# Lecture Notes: Redesigning a Minibinder Against an AbiEii/AbiGii Family Toxin

## The two chains and the site

The target is a bacterial nucleotidyl transferase AbiEii/AbiGii toxin family protein; the sequence used may be a single domain of it. The binder is a minibinder of 67 residues.

Target sequence: MQEIRARGAEHVSKLSISTAEATVKIEPNLVLRGAVFSPVEQELSEQAEELFEASATANTLAVADLYGGKLCAALDRQHPRDIFDVKILMDNEGITDEIRTAFVIYLASHDRPMSELLDPNLKAFRQVFEQEFAGMATEDVEYDELVTVRDQLIETIRKTMTENEKKFLLSIKQGQPDWELMPVSGIDQLPAIQWKLINIRKMDKKKQIQSLQKLLAALGL

Starting binder sequence: GGFTLSDVEELLAAALRRIKEMRKENPDAEVESIWLEEDPYANTLTAYVRTKEGDFFRVKMKKPKEQ

Co-folded model of the target and the binder:
Amino acid sequence: MQEIRARGAEHVSKLSISTAEATVKIEPNLVLRGAVFSPVEQELSEQAEELFEASATANTLAVADLYGGKLCAALDRQHPRDIFDVKILMDNEGITDEIRTAFVIYLASHDRPMSELLDPNLKAFRQVFEQEFAGMATEDVEYDELVTVRDQLIETIRKTMTENEKKFLLSIKQGQPDWELMPVSGIDQLPAIQWKLINIRKMDKKKQIQSLQKLLAALGL
Amino acid sequence: GGFTLSDVEELLAAALRRIKEMRKENPDAEVESIWLEEDPYANTLTAYVRTKEGDFFRVKMKKPKEQ
Repeated sequence: MQEIRARGAEHVSKLSISTAEATVKIEPNLVLRGAVFSPVEQELSEQAEELFEASATANTLAVADLYGGKLCAALDRQHPRDIFDVKILMDNEGITDEIRTAFVIYLASHDRPMSELLDPNLKAFRQVFEQEFAGMATEDVEYDELVTVRDQLIETIRKTMTENEKKFLLSIKQGQPDWELMPVSGIDQLPAIQWKLINIRKMDKKKQIQSLQKLLAALGL
Repeated sequence: GGFTLSDVEELLAAALRRIKEMRKENPDAEVESIWLEEDPYANTLTAYVRTKEGDFFRVKMKKPKEQ
């Protein structure tokens, strides 16, 4: 078994796992939401099951991909831990172009409608913050700081999202994705994206138009 | 990751049951690829399955978060 690990924000390389019957590659790139591999057999064998175990335990997100998913989580569940991690990001490197690219792809493949993450209903999370207080006693952070960080996250995304990124999200919602608008390749191969497109294309037209209008509003268009 | 070998086996067994059911209507249904995706924020493990005939489905499990 060989493991290829990248350092820094740009890559977690690939892990190739070879058996007598199959080779599976874990190829996380900037925008992957986990491991991708293709068994070569018609049905899963015991050897394929062992290979999936190794793949699952070795599954590591790239730094940019990690933060892309974390931004979505912070906007979705609005948990103090996620918001605190966003604070640390913003206090240090900020939301880089790579992190924003990953966020856009995670948003486009998210189970929730994109508009609900871009323009979320703000949750009162004081009780959850206080329940986590013992675990945060060694961290110098105030509740009001986290409320401010959430607002800053929403505003930063709105201010920094590019015209091409907005058009890409709209193209996904229309069921006619324009892959050329994004600066990375392979988005069309991501299974979460494929799943999302299948479901969008099954929407009745009234729902699709309403959903598109909500996305336009959330994008400030 | 937050999942175990037993979790992976359960998920794959569910995927195989779906293929077996599909074979009742299409006896030649055959797996082309399986993608395994972990979402540590949702505590979910998903198997996306594509058949050689172009069908696509997913099987998902969710684990409760620990306190």

Every structure and every outcome below was computed, and no assay was run.

The binder met the target mainly through its three strands and the loop joining the first two. On the target, Pro191, Ala192, Trp195 and Ile198 formed a largely nonpolar patch. The binder's Trp35, Tyr48 and Phe56 lay against parts of it. Nearby, the binder's Arg58 and Lys60 formed salt bridges with the target's Asp111, and its Glu37 formed one with the target's Arg33. Farther along, the binder's loop residue Tyr41 sat on a target helix at Gly69, Lys70 and Ala73. That helix region also carries charges of both signs, including Asp76, Arg77 and Asp82.

Each trial altered the parent sequence, meaning the best design so far. A change was carried forward only if the prediction improved.

## Trial 1: Y48F

Tyr48, on the binder's second strand, packed against the target's Pro191, Ala192 and Trp195. The change removed its hydroxyl but kept the aromatic ring.

The variant was predicted to bind more weakly, so the parent sequence stayed as it was. The model did not settle on a reliable placement for the complex, so there were no new contacts to compare. The old ones do not explain the drop, since none was a hydrogen bond from the lost hydroxyl.

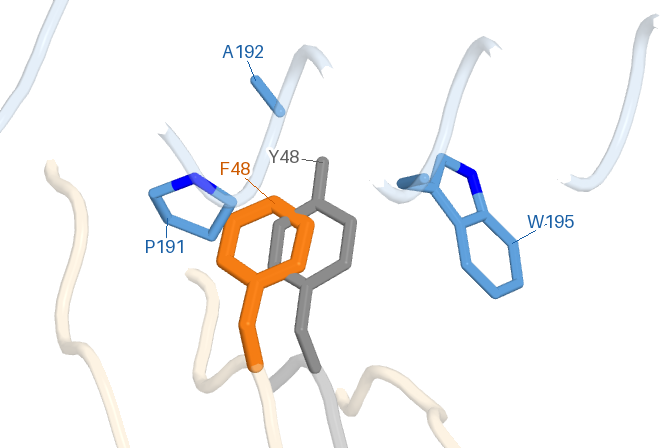
Close-up of Y48F, with the old side chain in gray, the new one in orange and the target's Pro191, Ala192 and Trp195 in blue. These views use one predicted model apiece and draw its polar contacts as dashes; the discussion ignores those that don't recur across predictions.

## Trial 2: F56H

Phe56, on the third strand, lay against the target's Pro191, Gln194, Trp195 and Ile198. Histidine is also a ring, but a smaller and more polar one.

Predicted affinity fell sharply, and the parent sequence was kept. Again the modelled complex was too uncertain for its contacts to be read. A likely reason is that a more polar side chain suited this mostly nonpolar surface poorly.

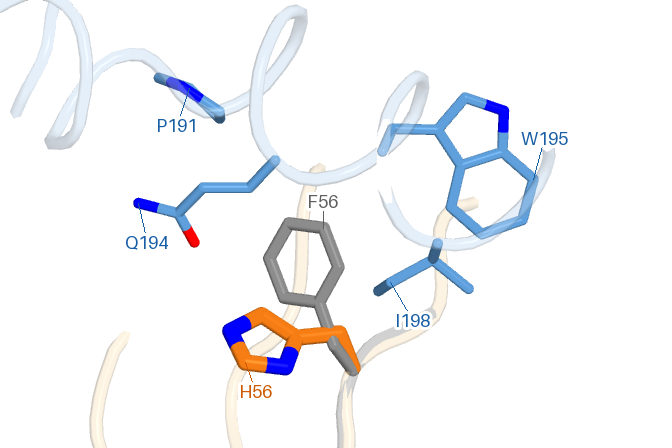
Close-up of F56H, the variant laid onto the earlier design's pose, with the target's Pro191, Gln194, Trp195 and Ile198.

## Trial 3: L16R, A42Y, F56M

Three changes were made together. Leu16, on the binder's first helix, and Ala42, in the loop after strand 1, had no lasting contact with the target. Phe56 still held its place on the nonpolar patch.

The combination was predicted to bind more tightly and became the parent sequence. The binder shifted on the target. Tyr42 now packed on the target's Ala73, Asp76 and Arg77 and hydrogen-bonded to Asp76 and His110. Met56 kept Gln194, Trp195 and Ile198 but lost Pro191, while Arg16 still touched nothing steadily. The new tyrosine contacts may have helped, but the trial could not separate the three changes.

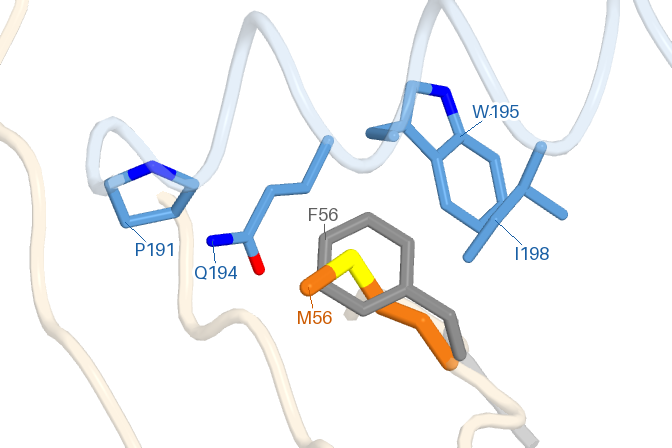
Close-up of F56M, the old binder laid onto the new pose, with the target's Pro191, Gln194, Trp195 and Ile198.

## Trial 4: E37W

After that shift, the binder's Glu37 on strand 1 no longer paired with Arg33 and instead packed on the target's Val31. The change replaced an acidic side chain with a large aromatic one.

Predicted affinity was essentially unchanged, so the parent sequence kept Glu37. The binder moved again, and Trp37 packed on the target's Asn29 and Tyr106. One set of contacts had been exchanged for another, with no clear net benefit.

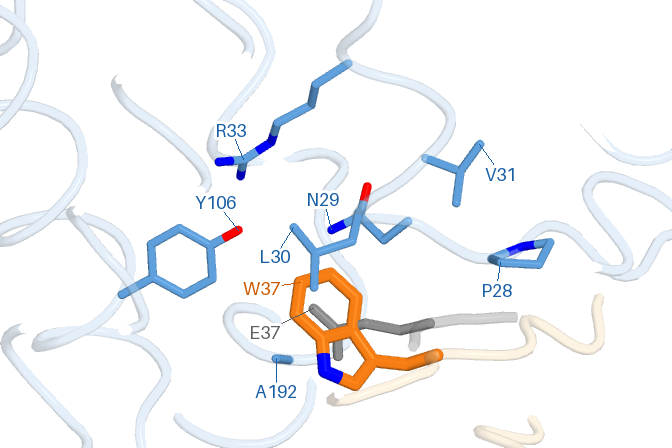
Close-up of E37W, with the target's Pro28, Asn29, Leu30, Val31, Arg33, Tyr106 and Ala192.

## Trial 5: W35S, E37W, Q67Y

E37W returned with two companions. The binder's Trp35 packed on the target's Pro191, Glu37 on Val31, and Gln67, at the end of the chain, had no steady contact.

This set was expected to enhance affinity, and all three changes entered the parent sequence. In a shifted pose, Trp37 packed on the target's Gly34, Leu190 and Pro191, while the much smaller Ser35 still touched Pro191. Tyr67 hydrogen-bonded to Arg77 and packed on His79 and Arg81. Tyr41 lost its packing on Ala73. Since E37W alone had made little difference, the gain probably depended on its companions or on the combination.

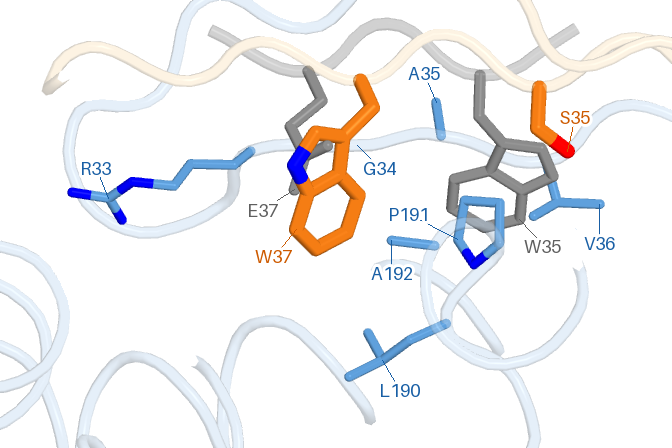
Close-up of E37W and W35S, with the target's Arg33, Gly34, Ala35, Val36, Leu190, Pro191 and Ala192.

## Trial 6: W37E, Y42E, Y48W

Two of these changes put acids where aromatic residues had been: at Trp37, which covered Gly34, Leu190 and Pro191, and at Tyr42, which packed on Ala73 and Arg77 and hydrogen-bonded to Asp76 and His110. The third enlarged the ring at Tyr48.

The combination was predicted to bind far more weakly and was set aside. Glu37 made only slight contact with the target's Leu32, and Glu42 sat near Asp76, where two negative charges would be expected to repel. Trp48 kept all of Tyr48's contacts, though the binder's Arg58 lost its packing on Trp195. The share of each change is unknown.

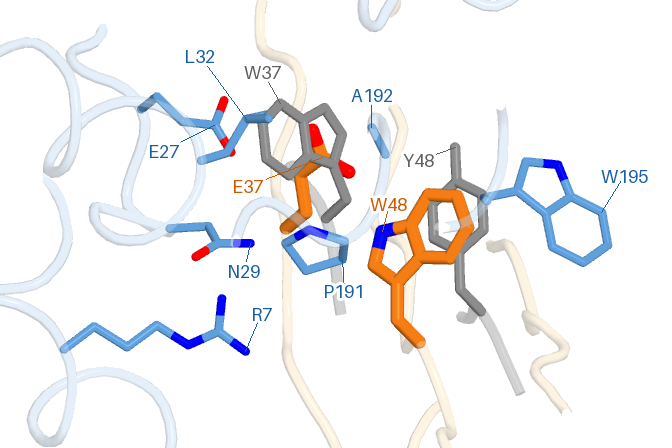
Close-up of W37E and Y48W, with the target's Arg7, Glu27, Asn29, Leu32, Pro191, Ala192 and Trp195.

## Trial 7: Y41D

Tyr41, in the binder's loop, packed on the target's Leu66, Gly69 and Lys70. Its side chain hydrogen-bonded to the backbone of Asp65 and Leu66, and its own backbone to Arg77. Aspartate is smaller and negatively charged.

Predicted affinity rose, and Asp41 joined the parent sequence. It formed a salt bridge with the target's Lys70, hydrogen-bonded to that residue's backbone and packed on Ala73, while the backbone bond to Arg77 survived. The opposite charge of Lys70 is the likely attraction, even with the target's acidic Asp82 close by. The pose also shifted, bringing Trp37 onto Tyr106 and Met56 back onto Pro191.

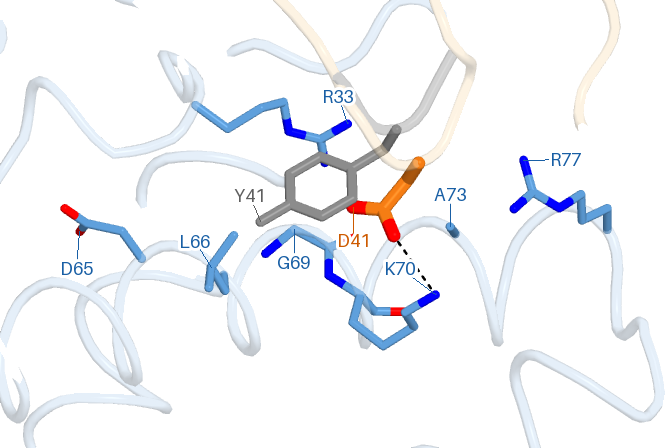
Close-up of Y41D, with the target's Arg33, Asp65, Leu66, Gly69, Lys70, Ala73 and Arg77.

## Trial 8: Y42T

The neighboring loop residue, Tyr42, packed on the target's Ala73 and Asp76 and hydrogen-bonded to Asp76 and His110. Threonine keeps a hydroxyl but is much smaller and has no ring.

The change was expected to reduce affinity severely, and Tyr42 stayed. The pose shifted and Thr42 made no steady contact with the target. Its smaller size probably left it unable to replace what the tyrosine had done.

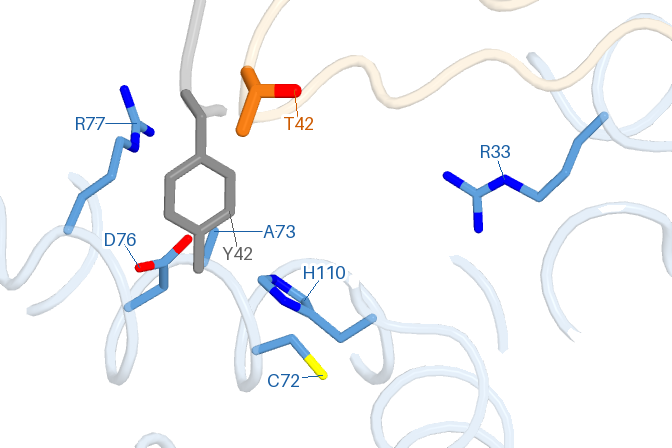
Close-up of Y42T, with the target's Arg33, Cys72, Ala73, Asp76, Arg77 and His110.

## Trial 9: S35Q

Ser35, on strand 1, packed on the target's Pro191. Glutamine offered a longer, still polar side chain.

The prediction barely moved, so the parent sequence kept serine. Gln35 held Pro191, added packing on the target's Val36 and hydrogen-bonded to the backbone of Gln189. Asp41 also moved out of close range of Asp82. These contacts look favorable, and they do not explain why affinity was not predicted to rise.

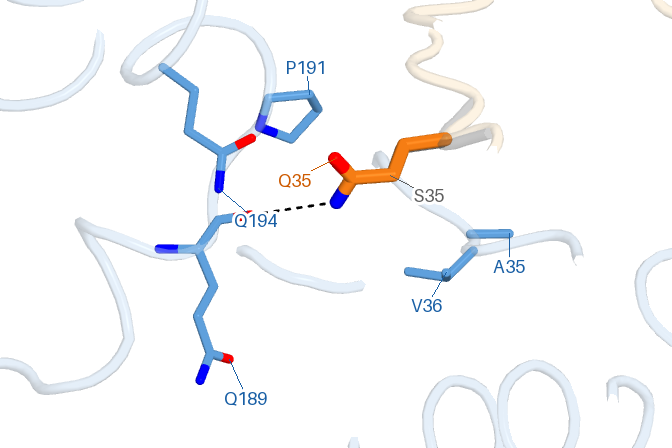
Close-up of S35Q, the old binder laid onto the new pose, with the target's Ala35, Val36, Gln189, Pro191 and Gln194.

## Trial 10: I34T, Y48A, R50K

The binder's Ile34, on strand 1, shared a backbone hydrogen bond with the target's Lys25. Tyr48 packed on Pro191, Ala192 and Trp195, and Arg50 lightly touched Gln194.

Together the changes brought a large predicted loss, and none was kept. In a shifted pose, neither Thr34 nor Ala48 had a steady contact, while Lys50 still brushed Gln194. Trp37 lost Tyr106 and Met56 lost Pro191. Alanine is too small to cover what a tyrosine covers, a plausible contributor, but the trial did not isolate it.

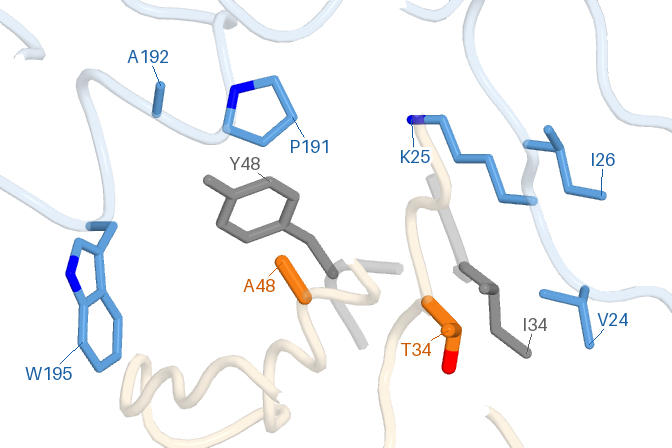
Close-up of I34T and Y48A, with the target's Val24, Lys25, Ile26, Pro191, Ala192 and Trp195.

## Trial 11: E38P

Glu38, on strand 1, met the target through a backbone-to-backbone hydrogen bond with Leu32. Proline has no backbone N–H to donate and often disturbs strands.

Even so, predicted affinity held level, and the parent sequence kept Glu38. Pro38 packed on the target's Asn29, Leu32 and Arg33, and its backbone hydrogen-bonded to Arg33. These contacts may have offset the lost bond.

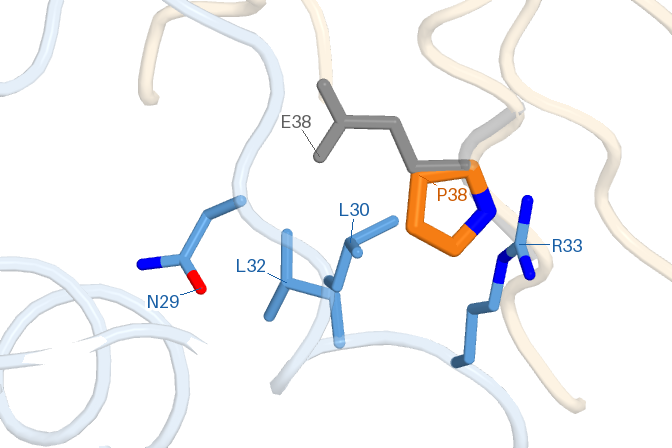
Close-up of E38P, the old binder laid onto the new pose, with the target's Asn29, Leu30, Leu32 and Arg33.

## Trial 12: Y48F

The hydroxyl of Tyr48 was removed again, now in a much-altered parent sequence. The tyrosine still packed on Pro191, Ala192 and Trp195.

This time the variant was predicted to bind about as well as its parent, and tyrosine stayed. Phe48 packed on the same target residues, which suggests that the ring mattered more here than the hydroxyl. The contacts do not show why the starting design had responded differently.

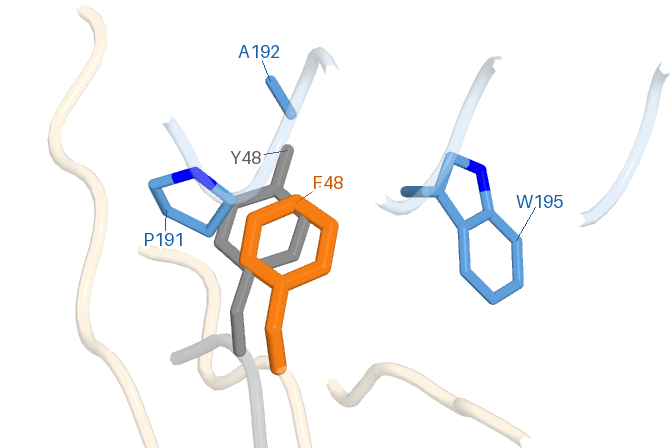
Close-up of Y48F in the later parent sequence, with the target's Pro191, Ala192 and Trp195.

## Trial 13: S33M, D39I, Y48L

Ser33 and Asp39, both on the binder's strand 1, only grazed the target's Lys25 and Arg33 respectively. Tyr48 still covered its nonpolar patch. All three positions received nonpolar, non-aromatic side chains.

The set was predicted to bind far more weakly, and the parent sequence was unchanged. Met33 gained packing on the target's Val36, but Ile39 had no steady contact and Leu48 kept only Trp195. The pose shifted, Trp37 lost Tyr106 and Met56 lost Pro191. Weaker coverage by Leu48 may have contributed, though the changes were not tested apart.

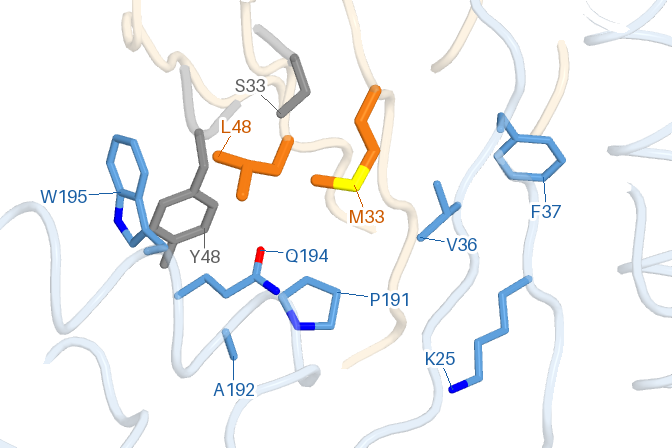
Close-up of Y48L and S33M, with the target's Lys25, Val36, Phe37, Pro191, Ala192, Gln194 and Trp195.

## Trial 14: S33W

Ser33 was changed again, this time alone and to a large aromatic residue. In the parent sequence it scarcely met the target's Lys25.

Predicted affinity rose, and Trp33 was carried forward. It packed on the target's Pro191 and Gln194, probably because its broad ring could cover surface that serine could not reach. Trp37 lost Tyr106, and Asp41 was no longer close to Asp82.

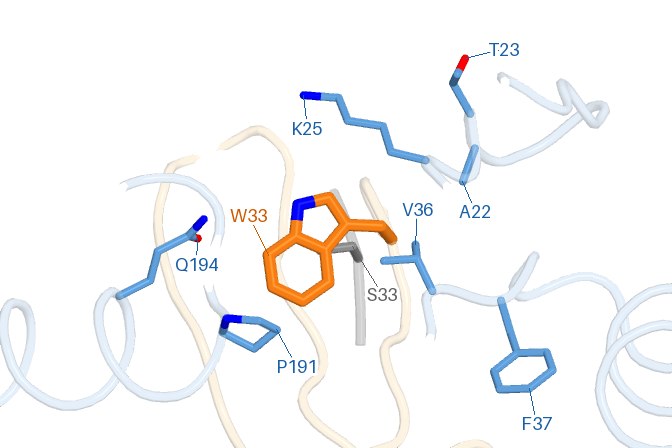
Close-up of S33W, with the target's Ala22, Thr23, Lys25, Val36, Phe37, Pro191 and Gln194.

## Trial 15: Y48F

With Trp33 in place, the binder's Tyr48 was once more changed to phenylalanine. It was still packed on Pro191, Ala192 and Trp195.

The computed outcome was again nearly level, and the parent sequence kept Tyr48. Phe48 preserved all of those contacts. Trp37 regained Tyr106 but lost Leu32 and Leu190, and Trp33 lost Gln194, a rearrangement with no clear net effect.

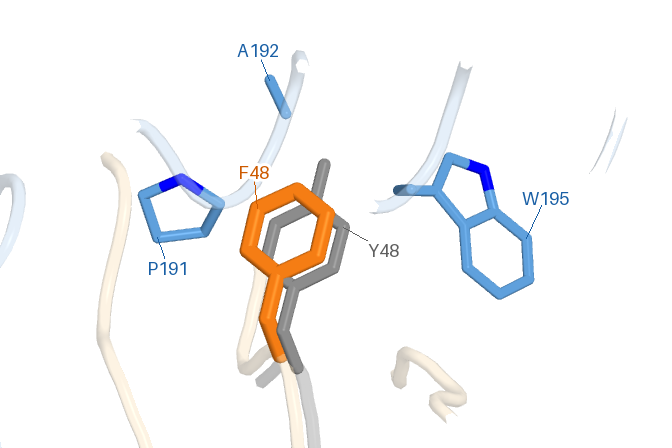
Close-up of Y48F alongside Trp33, with the target's Pro191, Ala192 and Trp195.

## The best design

The best design was the parent sequence left by trial 14. It was predicted to bind far more tightly than the starting design, with a confidently modelled interface.

Final binder sequence: GGFTLSDVEELLAAARRRIKEMRKENPDAEVEWISLWEDPDYNTLTAYVRTKEGDMFRVKMKKPKEY

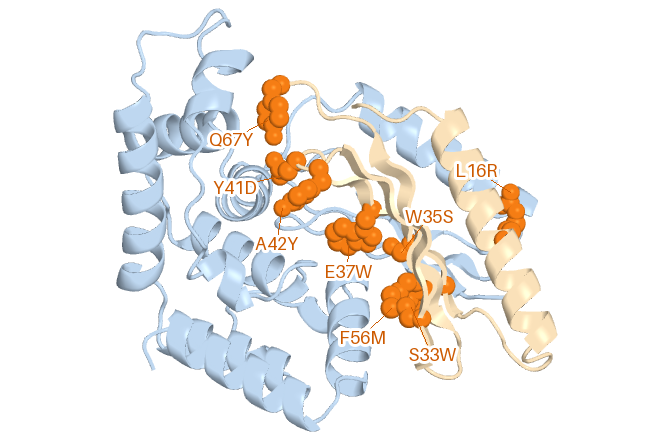
The whole final complex, with the target in pale blue, the binder in pale orange and the side chains that differ from the start as orange spheres.

## What this target wants from a binder

The predictions favor broad, mostly nonpolar coverage of the target's Pro191, Ala192 and Trp195. At binder position 48 an aromatic ring is the safest choice: phenylalanine matched tyrosine in the later designs, though not in the first. Alanine and leucine appeared there only in losing combinations. Tryptophan at position 33 has direct support, having helped alone. At position 56, methionine belonged to a successful set, while histidine alone was strongly disfavored.

The loop needs more specific chemistry. Aspartate at position 41 suits the target's Lys70. Tyrosine at position 42 reaches Ala73, Asp76 and His110, and losing it to threonine was costly. An acid at position 42 is best avoided, given Asp76 nearby, although glutamate was tried only alongside other changes.

Some lessons are looser. Tryptophan at position 37 and tyrosine at position 67 fit the final interface, but their gain came as part of a set, and tryptophan at 37 alone was neutral. Positions 35 and 38 tolerated the single changes tried. The binder's Arg58 and Lys60 are sensible to keep, since they pair with the target's Asp111, but neither was ever varied.